The binder covered a largely hydrophobic surface on a bacterial DUF302 domain-containing protein, where the face of a β-sheet is bordered by helices and loops and edged with lysines. All structures and outcomes described here were computed, and none was measured experimentally.

Target sequence: MDLKYEVKTDKPFMTAVEDLKKTLSNNSFGVLWELDFKDKLAEKGLDFQGHFKVLEVCNPKQAKEVLEIQVEVGYFLPCKVVVYEKENSVYMGMLRPTSLIGMLKEEKLLSIAEQVEEVIKKALDEAI

Starting binder sequence: SSEKREVVRDFRDRVLEAAENGESEELVEIFESLLEEASETSDEETQVIYLALAINFATGFGFVEDEDLEDIADFVFDSPSFRLIEELAEQ

Folding the sequences together gives this model.
């Protein structure tokens, strides 16, 4: 069982990020917030040699459903998609929402997690 | 399992020590080690713990605007996200 879903691309890092934002949007997931860890560390005078970016992505209808069931899960929502560089290759992926919900034993959220996971996998595949 | 709890405890101890000593480069090295361990571990639940810690830690740098390393550490460890990571580690 894979606890993450991850794809590799030959695209340059920033191209991969921009294309992923487009495929997420095409699948009804907006990017609410993003963090570029290299840039943030540089602002603080720290050097990080890699590239690591977090996108918090959300489908408003699904977010509403989850929060109505269990508002405390909102700290793992919106879903997080990561783009990073390793050994001159670019990877993009997520921790599987179904794995996170499974570890918390919250079965009533599992169906929603499955739907979210399937859509984000599609967006990731399309952005390769 | 005890491995997941040790990962979380070791991470917390390393970050708190580095922050207390003003060792900002050590904080970057801790982050890099989380990513390396996540890629190398064969235990799926432990891998999730490493990745969740890495995301939570990077987020702390994103939200804390001052340069005080102890404020970054406080943000990370007082966050509801960290408490959820601790719950995941207990299961």
């Amino acid at each position: 069982m894979d606890l993450k879903y991850e794809v590799k691309t030959d695209k340059p890092f920033m191209t991969a990020v921009e294309d992923l934002k487009k495929t997420l949007s095409n699948n009804s997931f907006g990017v609410l917030w993003e963090l570029d860890f290299k840039d943030k560390l540089a602002e603080k005078g720290l050097d990080f040699q890699g590239h690591f970016k977090v996108l918090e992505v959300c489908n408003p209808k699904q977010a509403k459903e989850v929060l109505e069931i269990q508002v405390e899960v909102g700290y793992f929502l919106p879903c997080k998609v990561v783009v990073y560089e390793k050994e001159n290759s670019v990877y993009m992926g997520m921790l599987r929402p179904t794995s996170l919900i499974g570890m918390l034993k919250e079965e009533k959220l599992l169906s929603i997690a499955e739907q979210v996971e399937e859509v984000i996998k599609k967006a990731l595949d399309e952005a390769i | 399992s005890s491995e997941k709890r040790e990962v979380v405890r070791d991470f917390r101890d390393r970050v708190l020590e580095a922050a207390e000593n003003g060792e900002s480069e050590e904080l970057v090295e801790i982050f890099e080690s989380l990513l390396e361990e996540a890629s190398e571990t064969s235990d799926e639940e432990t891998q999730v713990i490493y990745l969740a810690l890495a995301i939570n830690f990077a987020t702390g740098f994103g939200f804390v605007e001052d340069e005080d390393l102890e404020d970054i550490a406080d943000f990370v460890f007082d966050s509801p996200s960290f408490r959820l990571i601790e719950e995941l580690a207990e299961q």

The binder engaged this surface mainly through three helices. Its second helix lay against target Phe37, Leu41, Leu46, Phe48 and Phe52, its third crossed the sheet, and its fifth met target Tyr75, Phe76, Met103 and Leu104. Each variant was built on the working design, the best sequence so far, and compared with it.

The Glu67→Asp variant was predicted to bind about as well as the starting binder. In a binder loop, Glu67 had only grazed target Glu43 and Lys44, whereas the shorter aspartate formed a salt bridge with Lys44. Exposed ion pairs compete with water, which may explain the lack of benefit. The mutation was not kept.

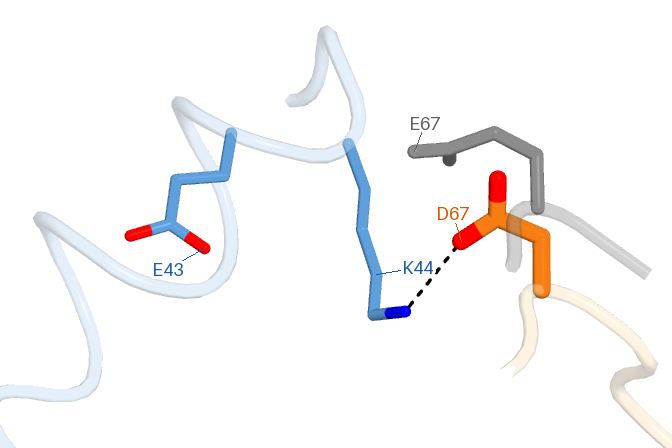
Glu67→Asp beside target Glu43 and Lys44, with the old side chain gray, the new one orange and target residues blue. Each close-up shows one of several predicted models, with close polar atoms joined by dashes; the description keeps to bonds found in a majority of the models.

Leu88→Phe, in the fifth helix, left predicted binding essentially unchanged. Leucine had rested on target Met103 and Leu104, while the ring lay against target Leu3. One hydrophobic contact had apparently been traded for another, and the starting binder remained the working design.

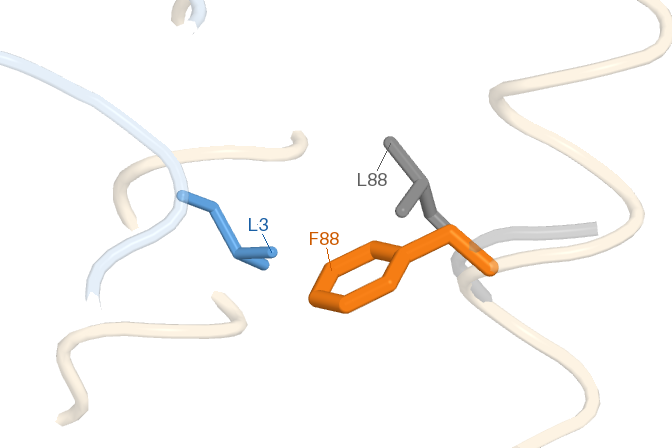
Leu88→Phe near target Leu3, with the old binder superimposed on the new pose.

Ala52→Phe/Leu88→Ile also made little predicted difference. In the third helix, binder Ala52 had scarcely reached target Leu95, and phenylalanine met both Leu95 and Leu100. Isoleucine at 88 kept target Met103 but lost Leu104. The effects may have canceled, and neither mutation was retained.

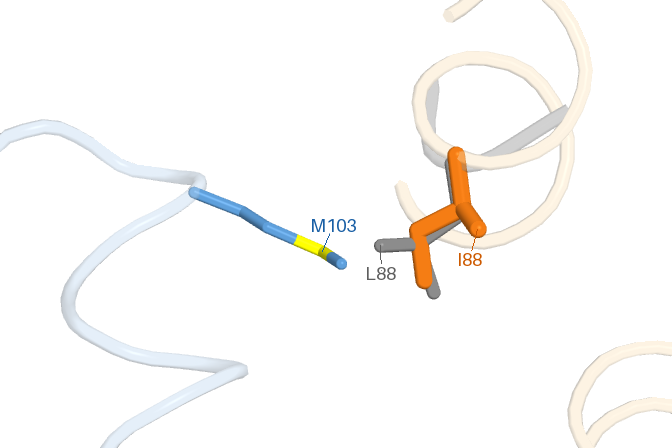
Leu88→Ile near target Met103, with the old binder superimposed on the new pose.

Leu51→Ile/Leu84→Tyr was predicted to bind worse. Binder Leu51 had contacted target Leu95, and binder Leu84 had contacted target Phe76 and Leu104. The variant could not be placed reliably, so its new contacts were unknown. Either a β-branched side chain or a large, polar-tipped ring might have disturbed these nonpolar sites, and both were rejected.

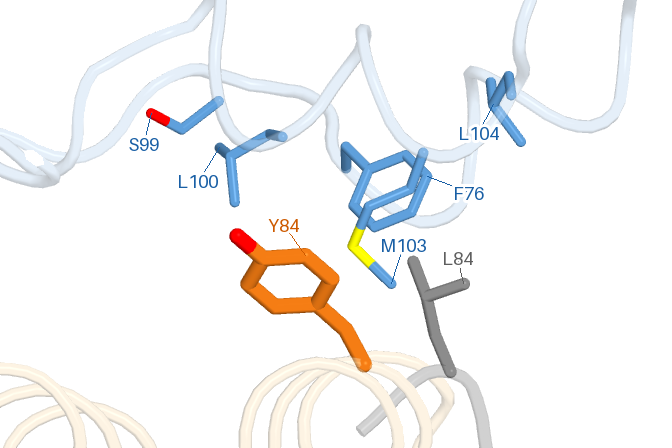
Leu84→Tyr with target Phe76, Ser99, Leu100, Met103 and Leu104.

Glu32→Phe/Pro80→Asp/Leu84→Ile gave a predicted loss and was discarded. The original residues had lain against target Phe48, Tyr75 and the Phe76–Leu104 pair, respectively. No dependable arrangement of the new complex emerged. Replacing proline with a charge beside an aromatic ring could have been costly, but the mutations could not be judged separately.

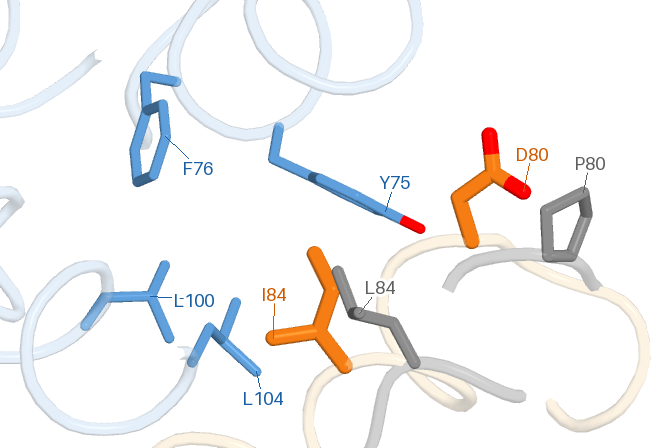
Leu84→Ile and Pro80→Asp with target Tyr75, Phe76, Leu100 and Leu104.

Phe63→Arg/Leu88→Val produced a predicted gain. At the end of the third helix, arginine preserved the contact phenylalanine had made with target Trp33 and added a salt bridge to target Glu56. Its long aliphatic stem and charged tip plausibly suited a ring with an acid nearby. Val88 kept target Met103 while giving up Leu104, and binder Leu84 gained target Leu100. The pair, whose contributions were not separated, entered the working design.

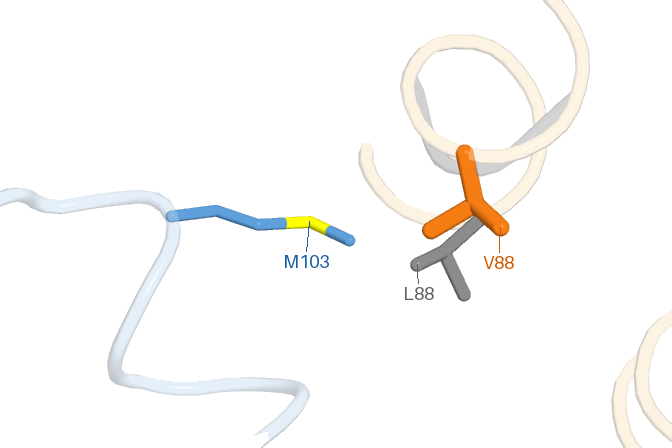
Leu88→Val near target Met103, with the old binder superimposed on the new pose.

Glu45→Asp/Ile49→Val/Ser81→Leu was predicted to bind better. Binder residue 45 only brushed target Met1 and Leu3 before and after, and residues 49 and 81 had no persistent target contact in either form. The contacts did not explain the gain. All three mutations were carried forward.

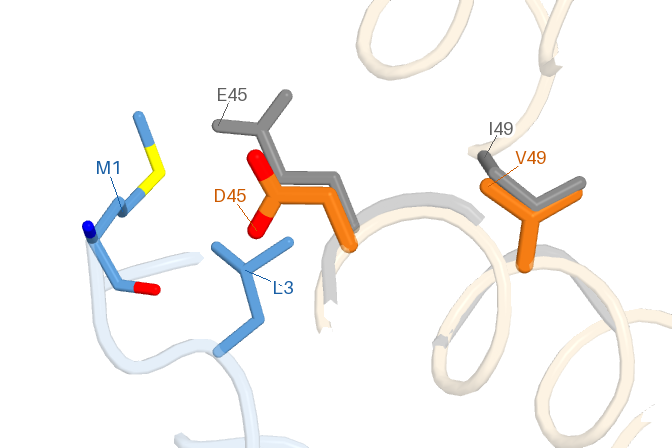
Glu45→Asp and Ile49→Val with target Met1 and Leu3.

Phe31→Leu alone caused a large predicted loss. From the second helix, the binder's ring had nestled among target Phe37, Phe48 and Phe52, and with leucine the model no longer settled on a trustworthy complex. Leucine is hydrophobic too, so the size and flat aromatic face of phenylalanine probably mattered. Phe31 stayed.

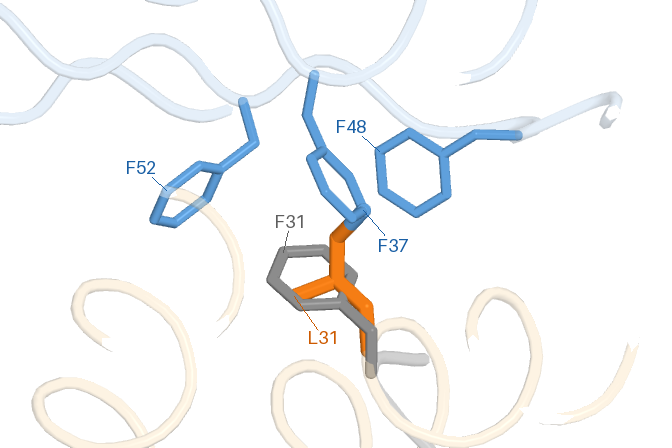
Phe31→Leu with target Phe37, Phe48 and Phe52.

Val28→Ile/Ala52→Val/Glu87→Gln was predicted to bind worse. Isoleucine met the same target Leu41 and Leu46 as valine had. Binder residue 52 drew back from target Leu95, and residue 87 from target Met103, both of which they had contacted in the working design. The backbone hydrogen bond from binder Asp66 to target Lys44 disappeared, as did the contact of binder Leu84 with target Leu100. The interface seemed to have loosened broadly, and the variant was dropped.

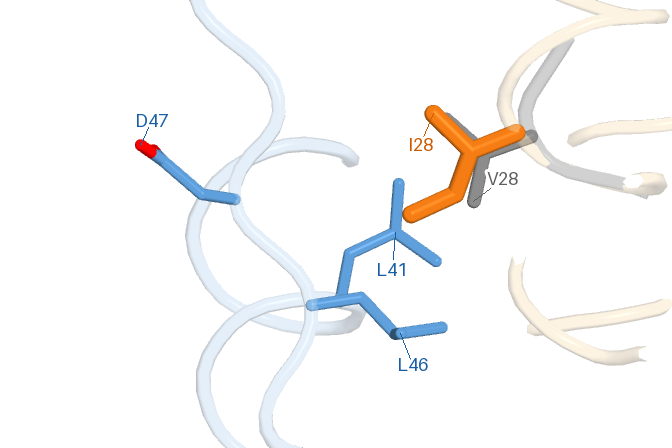
Val28→Ile with target Leu41, Leu46 and Asp47.

A predicted loss followed Gln47→Arg/Ala52→Leu. Binder Gln47 had hydrogen-bonded to target Lys4, while arginine, which carries the same charge as lysine, found no lasting partner. Leucine at 52 contacted target Leu95 just as alanine had. Binder Glu44 and Leu51 gained contacts with Lys4, a salt bridge in the case of Glu44, but these apparently did not compensate. Neither mutation was kept.

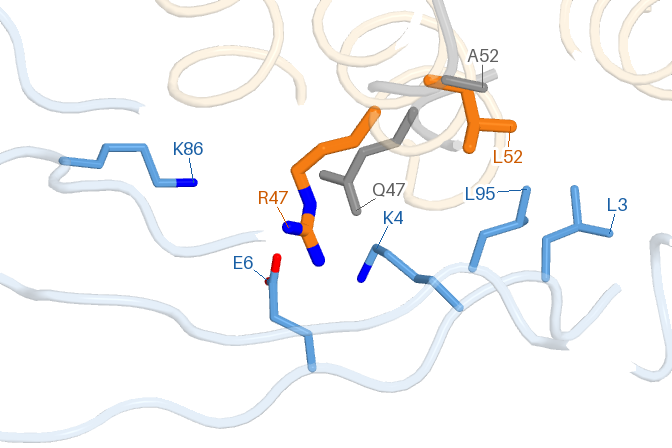
Ala52→Leu and Gln47→Arg with target Leu3, Lys4, Glu6, Lys86 and Leu95.

Ala52→Arg/Glu87→Lys was predicted to bind much worse. The original side chains had touched target Leu95 and Met103, and the variant had no credible placement on the target. Bringing positive charges into this hydrophobic patch may have been the cause, though either mutation could have dominated. The working design stood.

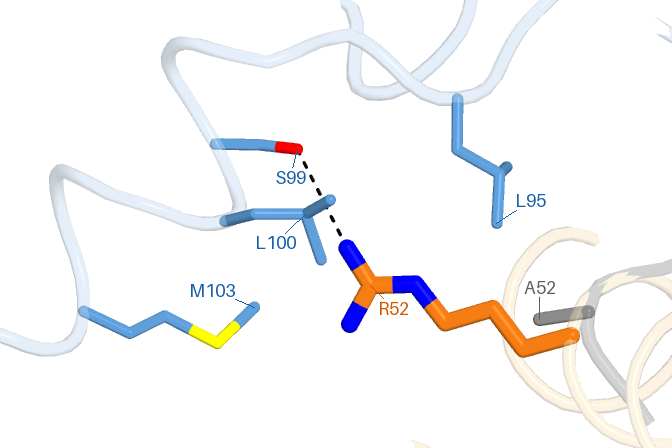
Ala52→Arg with target Leu95, Ser99, Leu100 and Met103.

Ile55→Thr, in the middle of the third helix, gave a large predicted gain. Isoleucine had contacted target Val82, and threonine reached both Val82 and Val54. Binder Asp45, Leu51 and Ala54 also gained contacts with target Met1, Tyr84 and Phe52, respectively. Threonine retains β-branching with less bulk, so it may have let the helix settle closer to the sheet. This variant became the working design.

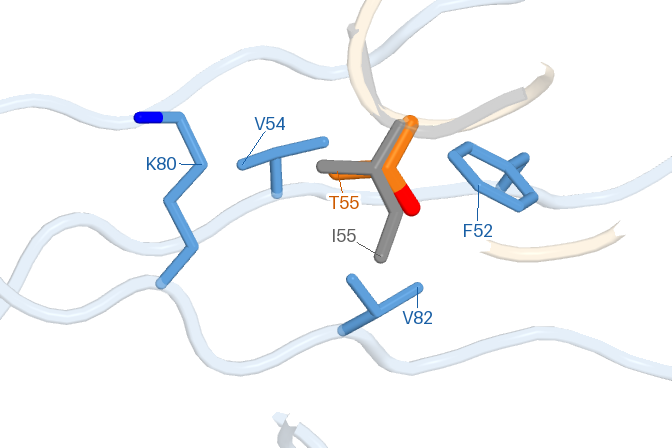
Ile55→Thr with target Phe52, Val54, Lys80 and Val82.

Leu35→Met/Glu67→Asp was predicted to bind better and was adopted. In the second helix, flexible methionine kept target Phe52 and exchanged Phe48 for Tyr84, while Asp67 again paired with target Lys44. Binder Thr59 and Val88 gained target Lys80 and Leu3, although binder Ala54 and Thr55 lost target Phe52 and Val54. The earlier neutral result for Asp67 suggested that methionine contributed, but the background had changed and methionine was never tested alone.

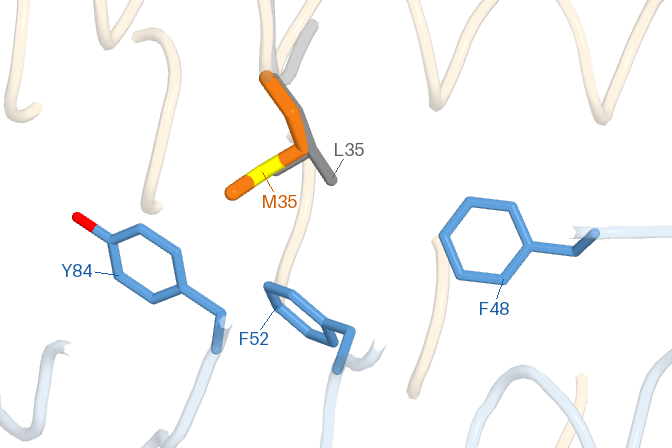
Leu35→Met with target Phe48, Phe52 and Tyr84.

Glu36→Val/Ser39→Glu/Leu84→Met brought a predicted loss. Valine removed the salt bridge from binder Glu36 to target Lys86. Glu39 still touched Lys86, as serine had, but lay close to the like charge of target Glu87. Met84 retained target Leu100 and lost Met103, and binder Gln91 lost target Met1. Poorer electrostatics or looser packing could have been responsible, and the variant was set aside.

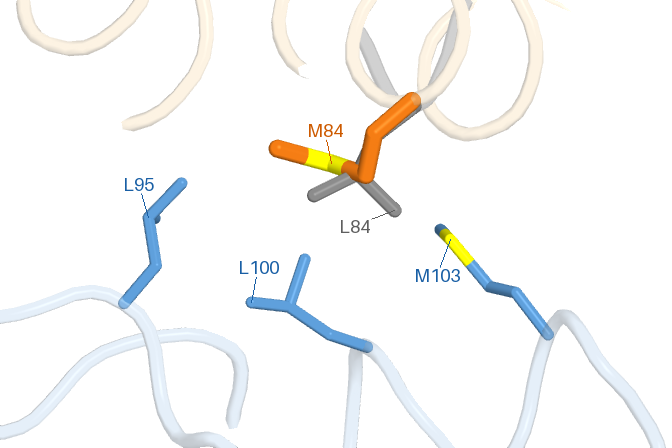
Leu84→Met with target Leu95, Leu100 and Met103.

With Glu87→Leu, the binder was predicted to bind better. Its glutamate had only skimmed target Met103, and leucine lightly touched both Met103 and Leu104. Such slight contacts explained little, but removing a charge beside a nonpolar patch may have helped. Leu87 joined the working design.

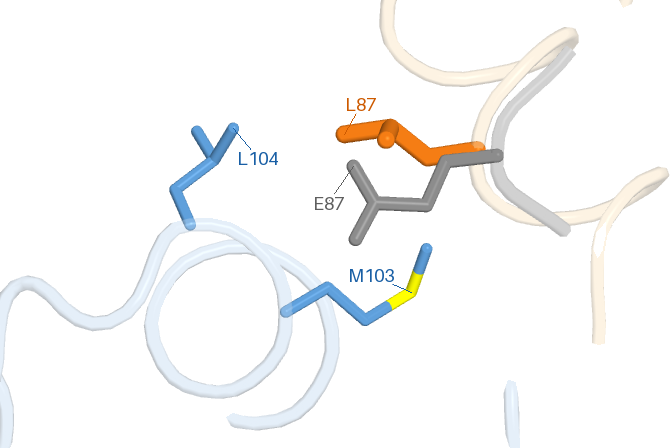
Glu87→Leu with target Met103 and Leu104.

Phe75→Tyr had no appreciable predicted effect. Neither ring at this position in the binder's fourth helix made sustained contact with the target, so the added hydroxyl presumably had nothing there to engage. Phenylalanine was retained.

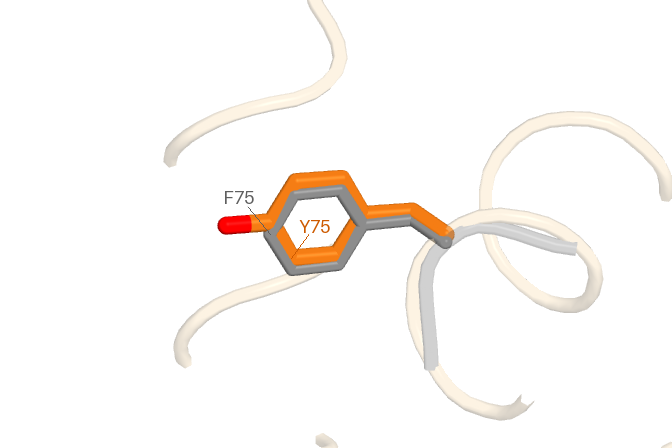
Phe75→Tyr, with no target residue close enough to be drawn.

Ser24→Leu/Arg63→Lys was predicted to bind about equally well. Leucine kept serine's contact with target Leu46 and added Lys44, while lysine reproduced arginine's contact with target Trp33 and salt bridge to Glu56. Binder Glu25 gained target Leu46, but the Asp66 backbone lost its hydrogen bond to target Lys44. The exchanges seemed to balance, and the working design was left as it was.

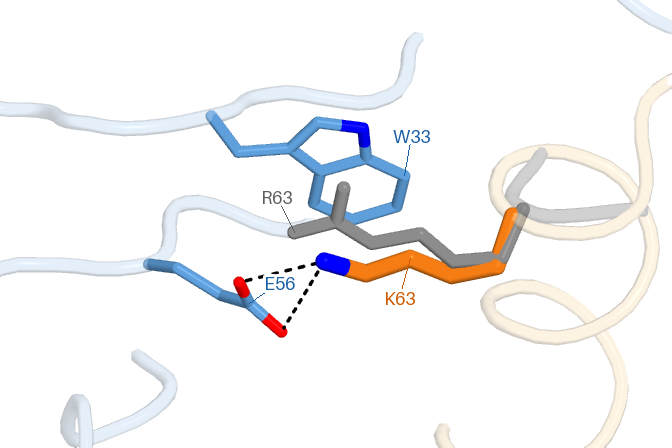
Arg63→Lys with target Trp33 and Glu56.

The best design overall carried Leu35→Met/Glu45→Asp/Ile49→Val/Ile55→Thr/Phe63→Arg/Glu67→Asp/Ser81→Leu/Glu87→Leu/Leu88→Val. It was predicted to bind much better than the starting binder, with a confidently modeled interface.

Final binder sequence: SSEKREVVRDFRDRVLEAAENGESEELVEIFESLMEEASETSDEDTQVVYLALATNFATGFGRVEDDDLEDIADFVFDSPLFRLIELVAEQ

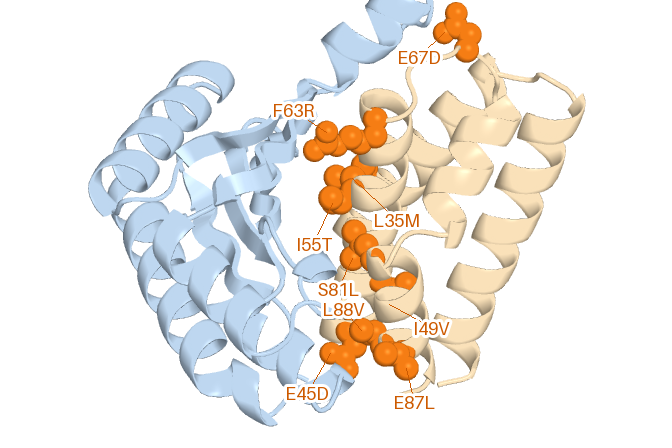
The final complex, with the target pale blue, the binder pale orange and side chains that differ from the start as orange spheres.

For this target, the predictions favored a closely fitted hydrophobic center. The clearest preferences, each isolated by a single mutation, were phenylalanine over leucine at binder position 31, among target Phe37, Phe48 and Phe52; threonine over isoleucine at 55, above target Val54 and Val82; and leucine over glutamate at 87, beside target Met103 and Leu104. Nonpolar side chains at binder positions 28, 35, 48, 51, 58, 61, 84 and 88 supplied much of the remaining packing.

At the rim, the favored designs placed a long basic side chain at 63, against target Trp33 and Glu56, and acids near target Lys44 and Lys86, although an added salt bridge did not guarantee a predicted gain. On the weaker evidence of combined mutations, the predictions argued against replacing binder Leu84, putting an acid at 39 near target Glu87, or introducing positive charge at 47, 52 or 87, beside target Lys4 and the Leu95–Met103 patch.